# A nanobody interface on nicotinamide-nucleotide amidase

An aspartate in a loop of nicotinamide-nucleotide amidase, from Pseudomonadota, places a negative charge beside a helical patch of isoleucine and alanines. The starting nanobody is modelled against this surface. All structures and binding outcomes here are computed predictions, and none is an experimental measurement.

Target sequence: MFATTAIAPQTFKLAEQVGSSLQQKQQTLCTAESCTGGGIGYAITEVAGSSAWFNGGLITYTNALKQKLLSVEPSVLEKQGAVSEACVQQMATGAIAACDADWSIAVSGVAGPAGGTADKPVGLVWMAIANSESCWCWSEQFAGDRTQVRLQTLDAVLDKLINLIELQ

Starting nanobody: QLQLVESGGGLVQAGGSLRLSCTASGRAVLMGWFRQGPGKEREFVARIVVNLGITYYADSVKGRFTISRDNAKNTLYLQMNSLKSEDTAVYYCAAMAPGSRGSRSRFSSWGKGTRVTVSS

Numbering is sequential along each chain and follows no antibody scheme. Residues belong to the binder unless marked as the target's. The aspartate, target D100, forms salt bridges with R47 and R106 and lies against Y56. Nearby, V29 and V49 cover target A97, while R27 pairs with target E73. Each candidate is made from the best design so far, called the reference, and compared with it.

## CDR3 and the target's aspartate loop

The first candidate makes the change F107R, late in CDR3, where the phenylalanine has no lasting target contact. It ranks far worse, and no reliable binding pose emerges. The ring may support the binder's own loop in a way that arginine cannot.

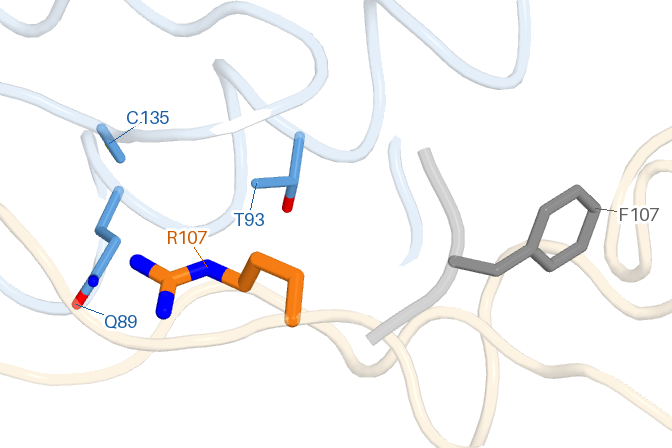
F107R overlaid on the reference pose, with the old side chain gray, the new one orange, and target Q89, T93 and C135 blue. Dashes in these pictures mark polar contacts in a single prediction; some don't hold up in repeat predictions, and the text doesn't count them.

R47N and R106H replace the arginines paired with target D100, of which R106 also reaches target I96, A101 and D102. The calculation strongly disfavors the pair and cannot place the binder with confidence. Lost charge pairing is a plausible cause, though the changes are not separated.

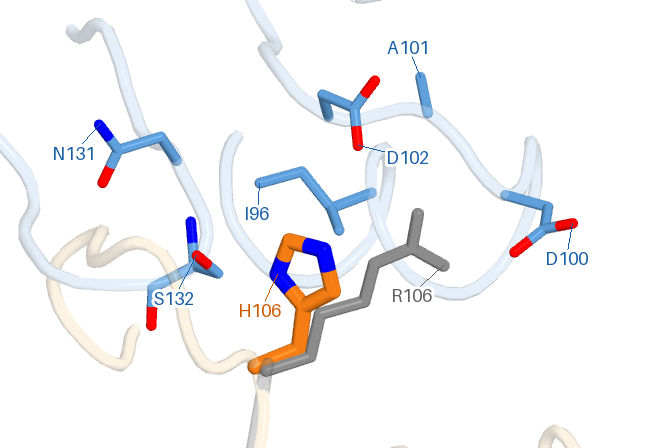
R106H overlaid on the reference pose, near target I96, D100 and D102.

G99P, R104G and S105L all fall within CDR3. The G99 backbone hydrogen-bonds to target Q89 and T93, R104 grazes target S132, and S105 has no steady partner. This candidate ranks far better and becomes the reference.

The pose shifts. P99 rests on target T93, while L105 covers target T93, I96 and A97. The backbones of G102, G104 and L105 bond to those of target C135, E133 and N131 respectively, and the S100 and S103 backbones bond to target Q89. Some contacts lapse, including that of R106 with target I96. Nonpolar packing and backbone pairing probably act together, but no single change can take the credit.

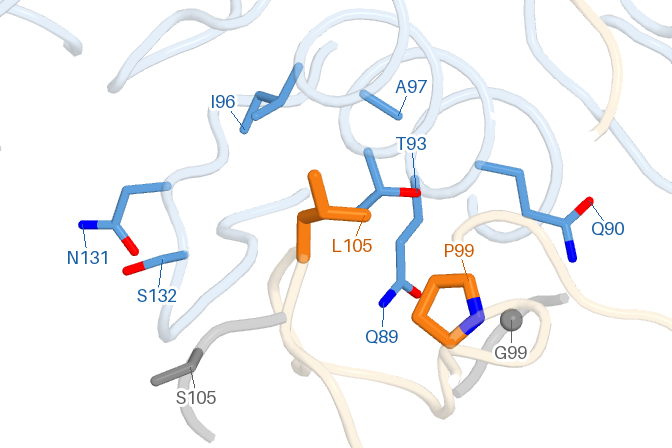
S105L and G99P near target Q89, T93, I96 and A97, with the old binder overlaid on the new pose.

## The helical face and its neighboring strand

V29I enlarges a CDR1 residue lying against target S71, and L105E puts a charge where leucine covers target T93, I96 and A97. The modelled interaction gets weaker. I29 adds contact with target A97, but E105 only brushes target N131 and S132, and G104 loses its backbone bond. A carboxylate probably suits this largely nonpolar patch poorly.

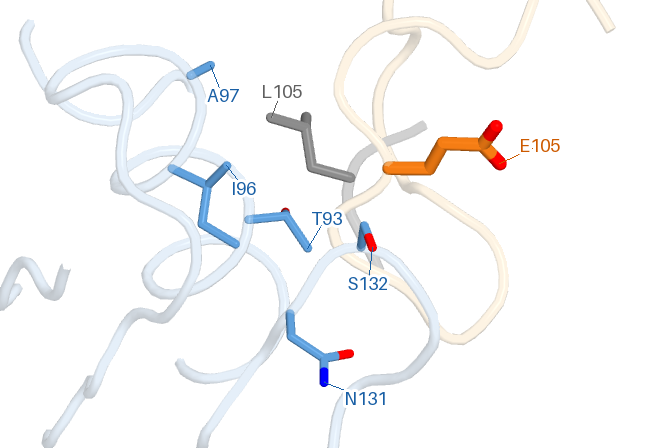
L105E beside target T93, I96, A97, N131 and S132.

The next candidate combines V29I with P98R and F107Y. In the reference, V29 meets target S71, P98 meets target E73, and F107 has no stable partner on the target. The combination ranks far lower and yields no dependable pose, so contacts cannot identify the cause.

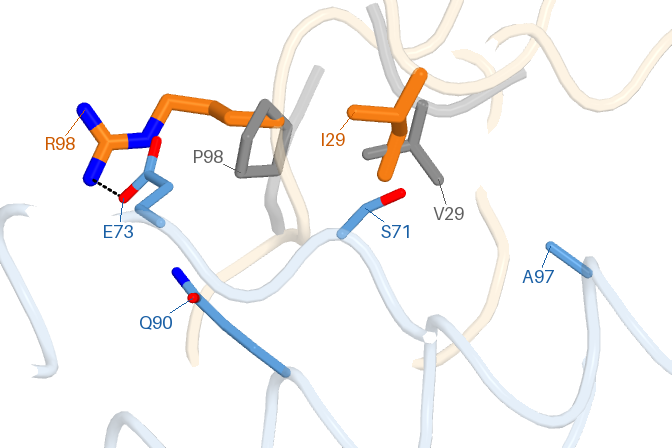
P98R and V29I with target S71, E73, Q90 and A97.

L52Y alters a CDR2 leucine resting on target L69 and A98. It comes with G102Y, at the backbone link to target C135, and R106D, which lies at the fringe of target S132 and E133. Together they are predicted to diminish binding greatly, and the pose becomes uncertain. Crowding by either ring, or repulsion between aspartate and target E133, could contribute.

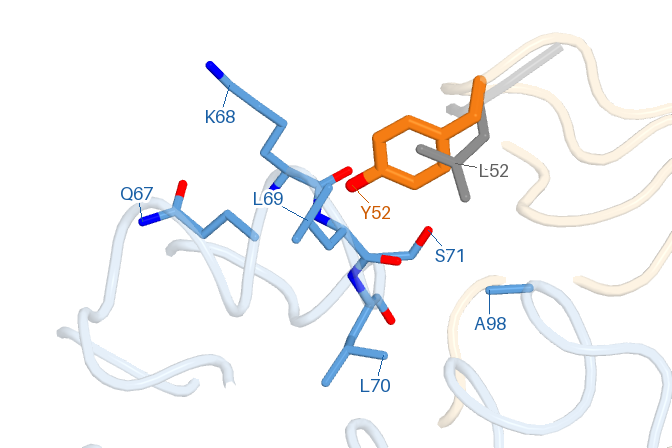
L52Y overlaid on the reference pose, near target K68, L69 and A98.

S100E changes a residue whose backbone bonds to target Q89, and R106H replaces the arginine skimming target S132 and E133. The ranking is essentially unchanged, so the reference stays. E100 keeps the bond, which needs no particular side chain, and H106 bonds to the backbone of target S132. Arginine at 106 appears dispensable in the shifted pose.

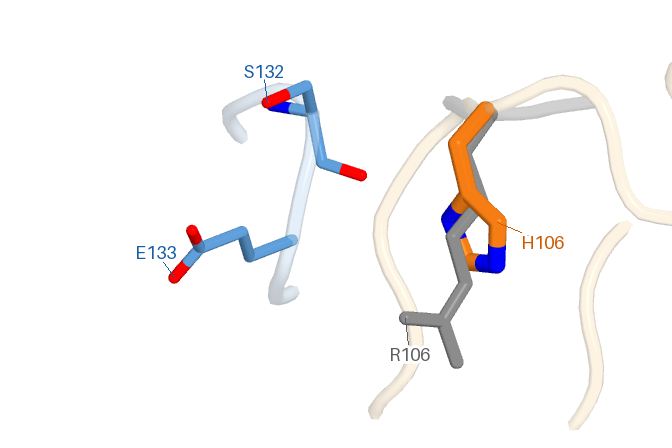
R106H beside target S132 and E133.

P98R now appears alone, replacing the proline that lies against target E73. It ranks far worse. The arginine keeps that contact and even adds a salt bridge to the same glutamate, so the contacts do not explain the loss. Pairing opposite charges is no guarantee of a predicted gain.

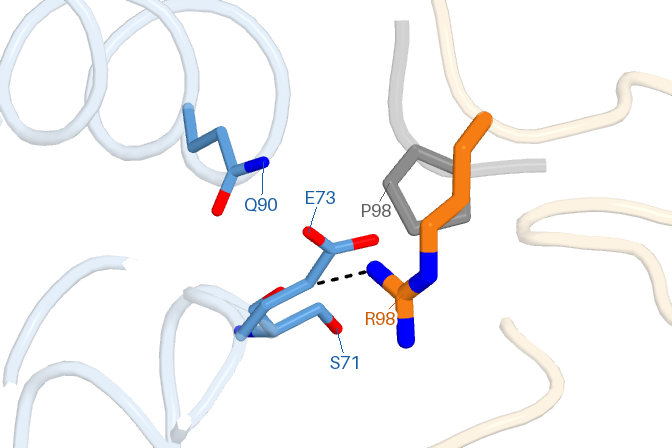
P98R with target S71, E73 and Q90.

G102Y and L105T alter the glycine bonded to target C135 and the leucine covering target T93, I96 and A97. The candidate is heavily disfavored, with no trustworthy pose. Tyrosine may hinder the close backbone approach that glycine allows, while threonine offers less nonpolar surface than leucine.

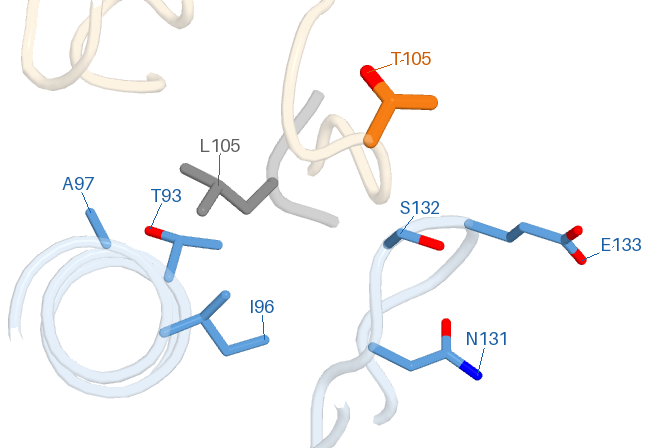
L105T near target T93, I96, A97 and N131.

## CDR1 and the flanks of CDR3

L30A shortens a CDR1 side chain that only grazes target A97. It ranks better and is carried forward. A30 has no steady target contact, but R27 gains a salt bridge to target E73, and N51 bonds to the backbone of target Q67 in place of target K68. Packing by V29 and P98 loosens. The benefit seems indirect, perhaps because the smaller residue lets neighboring loops resettle.

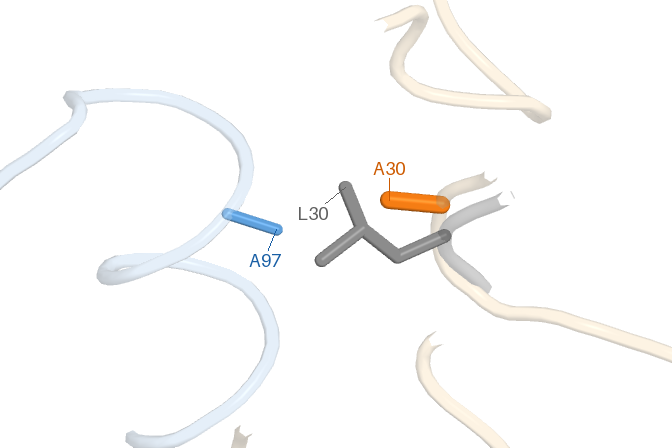
L30A beside target A97.

P98Y replaces a proline now in only faint contact with target E73, and S108T changes a serine with no regular target partner. The pair is predicted to boost binding and becomes the reference. Y98 lies against target S71, E73 and Q90 and hydrogen-bonds to the backbone of that serine, while R27 and N51 lose their bonds to it. T108 still makes no steady contact. The broad ring and its hydroxyl offer a plausible explanation, although the tyrosine is not tested alone.

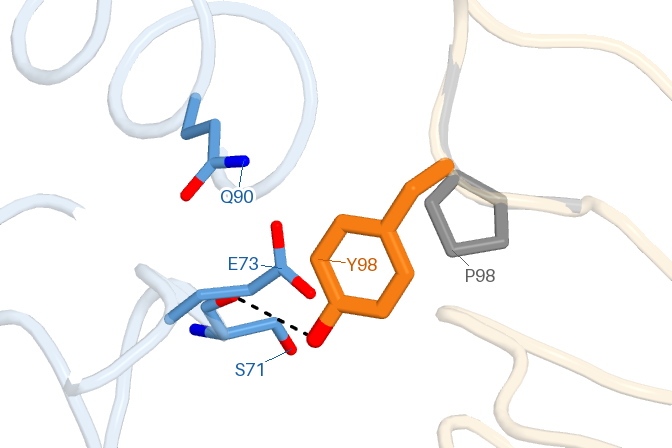
P98Y with target S71, E73 and Q90.

S100T and L105S revisit the backbone link to target Q89 and the leucine on target T93, I96 and A97. The candidate ranks lower. T100 keeps its bond, and S105 retains its backbone pairing and hydrogen-bonds to target T93. However, it no longer reaches target A97, and S103 releases target Q89. The new polar bond apparently does not repay the lost nonpolar coverage.

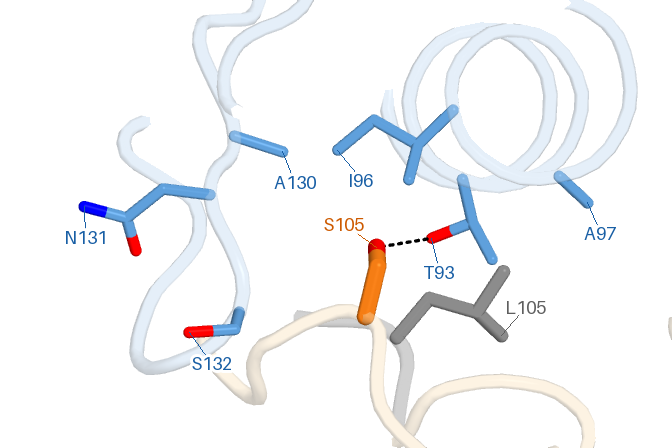
L105S among target T93, I96, A97, N131 and S132.

V29Y, Y56N and G104T span the binding loops. V29 lightly touches target S71 and A97, Y56 lies on target D100 and bonds to the backbone of target A98, and G104 pairs with the backbone of target E133. The modelled interaction gets much weaker, leaving no clear pose. Added bulk at 29, the missing ring at 56 or a restricted backbone at 104 could each be responsible.

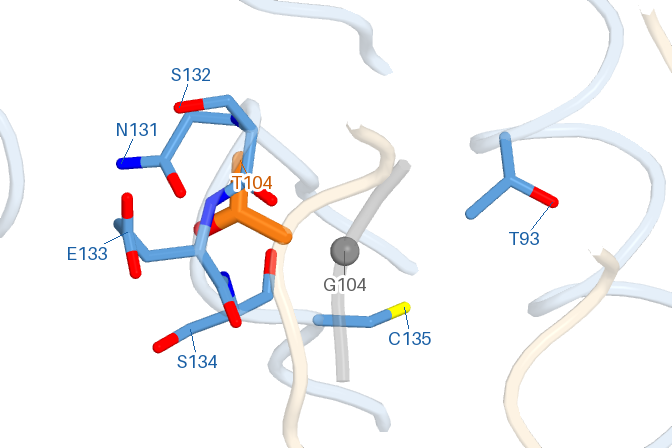
G104T overlaid on the reference pose, near target T93, E133 and C135.

## The CDR3 tip and the surrounding loops

R101K exchanges the arginine paired with target E85 for another basic residue. It ranks about the same and is not adopted. Lysine preserves the salt bridge, suggesting that either positive side chain serves here.

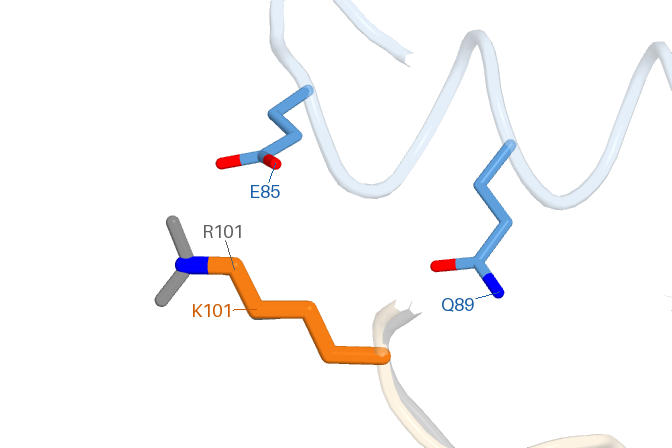
R101K with target E85 and Q89.

V29T introduces a hydroxyl where valine brushes target S71 and A97. The calculation disfavors it. Threonine makes the same light contacts, while N51 trades its bond to target Q67 for bonds to target K68 and S71. That rearrangement may matter, but the contacts give no clear explanation.

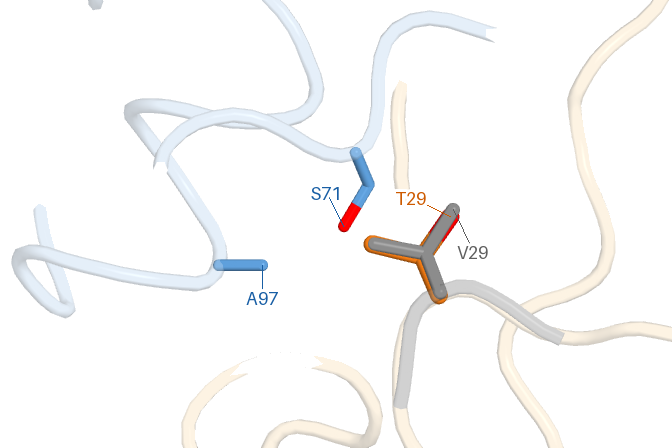
V29T beside target S71 and A97.

R101H and G102F change adjacent residues that respectively pair with target E85 and bond to the backbone of target C135. This candidate ranks far lower and cannot be placed reliably. Histidine is mostly uncharged and probably gives up the salt bridge. Phenylalanine may obstruct the strand pairing, as suspected for tyrosine, though neither ring is tested alone at 102.

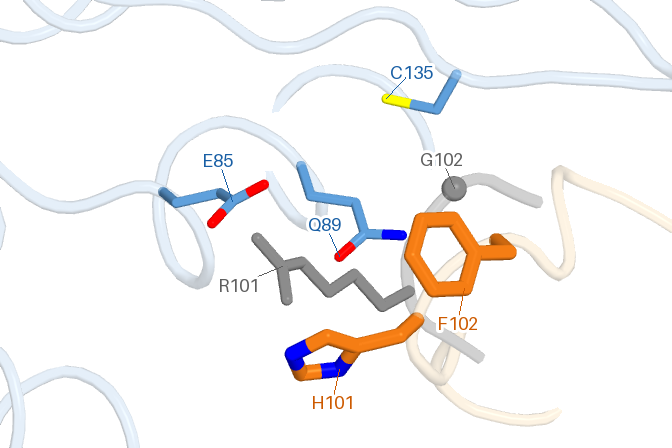
G102F and R101H near target E85, Q89 and C135.

N51K, R101Q and L105Y replace the asparagine touching target Q67 and S71, the arginine paired with target E85, and the leucine on the helical patch. Predicted binding diminishes sharply, and no convincing pose remains. Glutamine removes a charge, and the larger residues at 51 and 105 may fit poorly, but their shares are unknown.

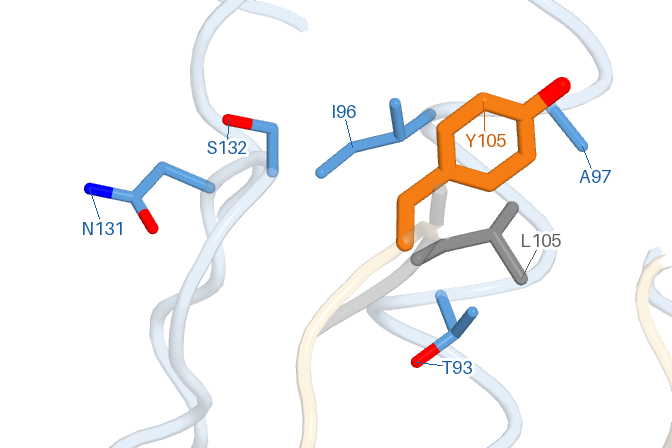
L105Y with target T93, I96 and A97.

L52F, S103H and G104R each add bulk. L52 rests on target L69 and A98, while the backbones of S103 and G104 bond to target Q89 and E133 respectively. The candidate ranks far worse, with its placement unresolved. Arginine at 104 is compatible with the starting pose, but the shifted CDR3 may have less room, and either new ring could also interfere.

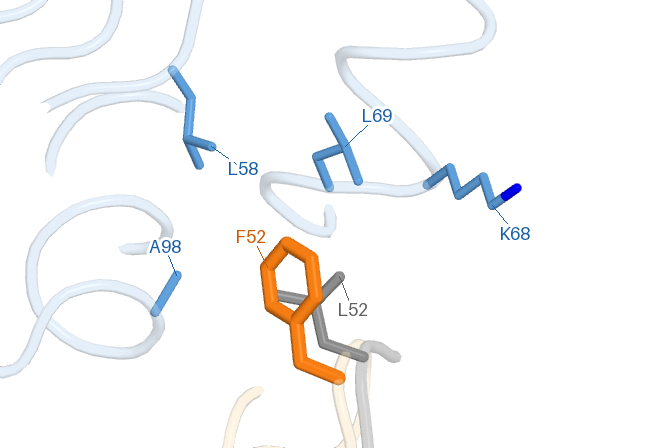
L52F near target L58, K68, L69 and A98.

## What the target wants from a binder

The best design carries L30A, P98Y, G99P, R104G, S105L and S108T. It ranks far better than the start, and its interface is predicted with confidence.

Final nanobody: QLQLVESGGGLVQAGGSLRLSCTASGRAVAMGWFRQGPGKEREFVARIVVNLGITYYADSVKGRFTISRDNAKNTLYLQMNSLKSEDTAVYYCAAMAYPSRGSGLRFTSWGKGTRVTVSS

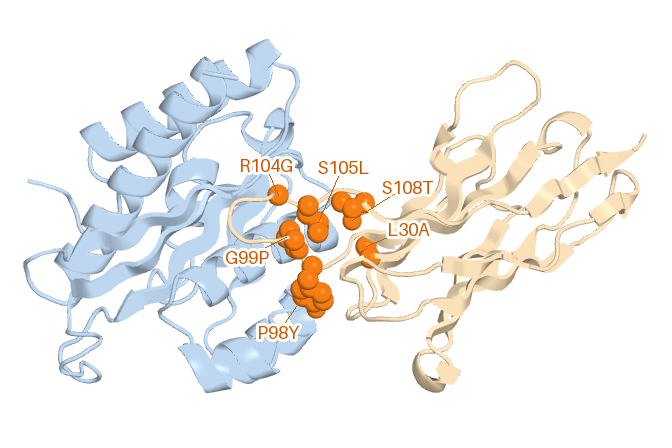
The final complex, with the target pale blue, the binder pale orange, and side chains that differ from the start as orange spheres.

The predictions favor a CDR3 that covers the target's helical face while pairing its backbone with target N131 to C135. In the preferred arrangement, L105 lies on target T93, I96 and A97, P99 adjoins target T93, and glycines occupy 102 and 104. Tyrosine at 98 extends the interface across target S71, E73 and Q90. In CDR1, alanine is favored over leucine at 30, and valine over threonine at 29.

Around this center, the best design keeps nonpolar V49 and L52, aromatic Y56, and the basic R27, R47 and R101 facing target E73, D100 and E85 respectively, although their individual contributions are not isolated. Lysine is tolerated at 101, as is glutamate at 100 together with histidine at 106.

The calculations argue directly against arginine at 98 or 107. On the less specific evidence of combined changes, they also discourage polar or charged replacements for L105, aromatic rings at 52, and added bulk from 102 to 104.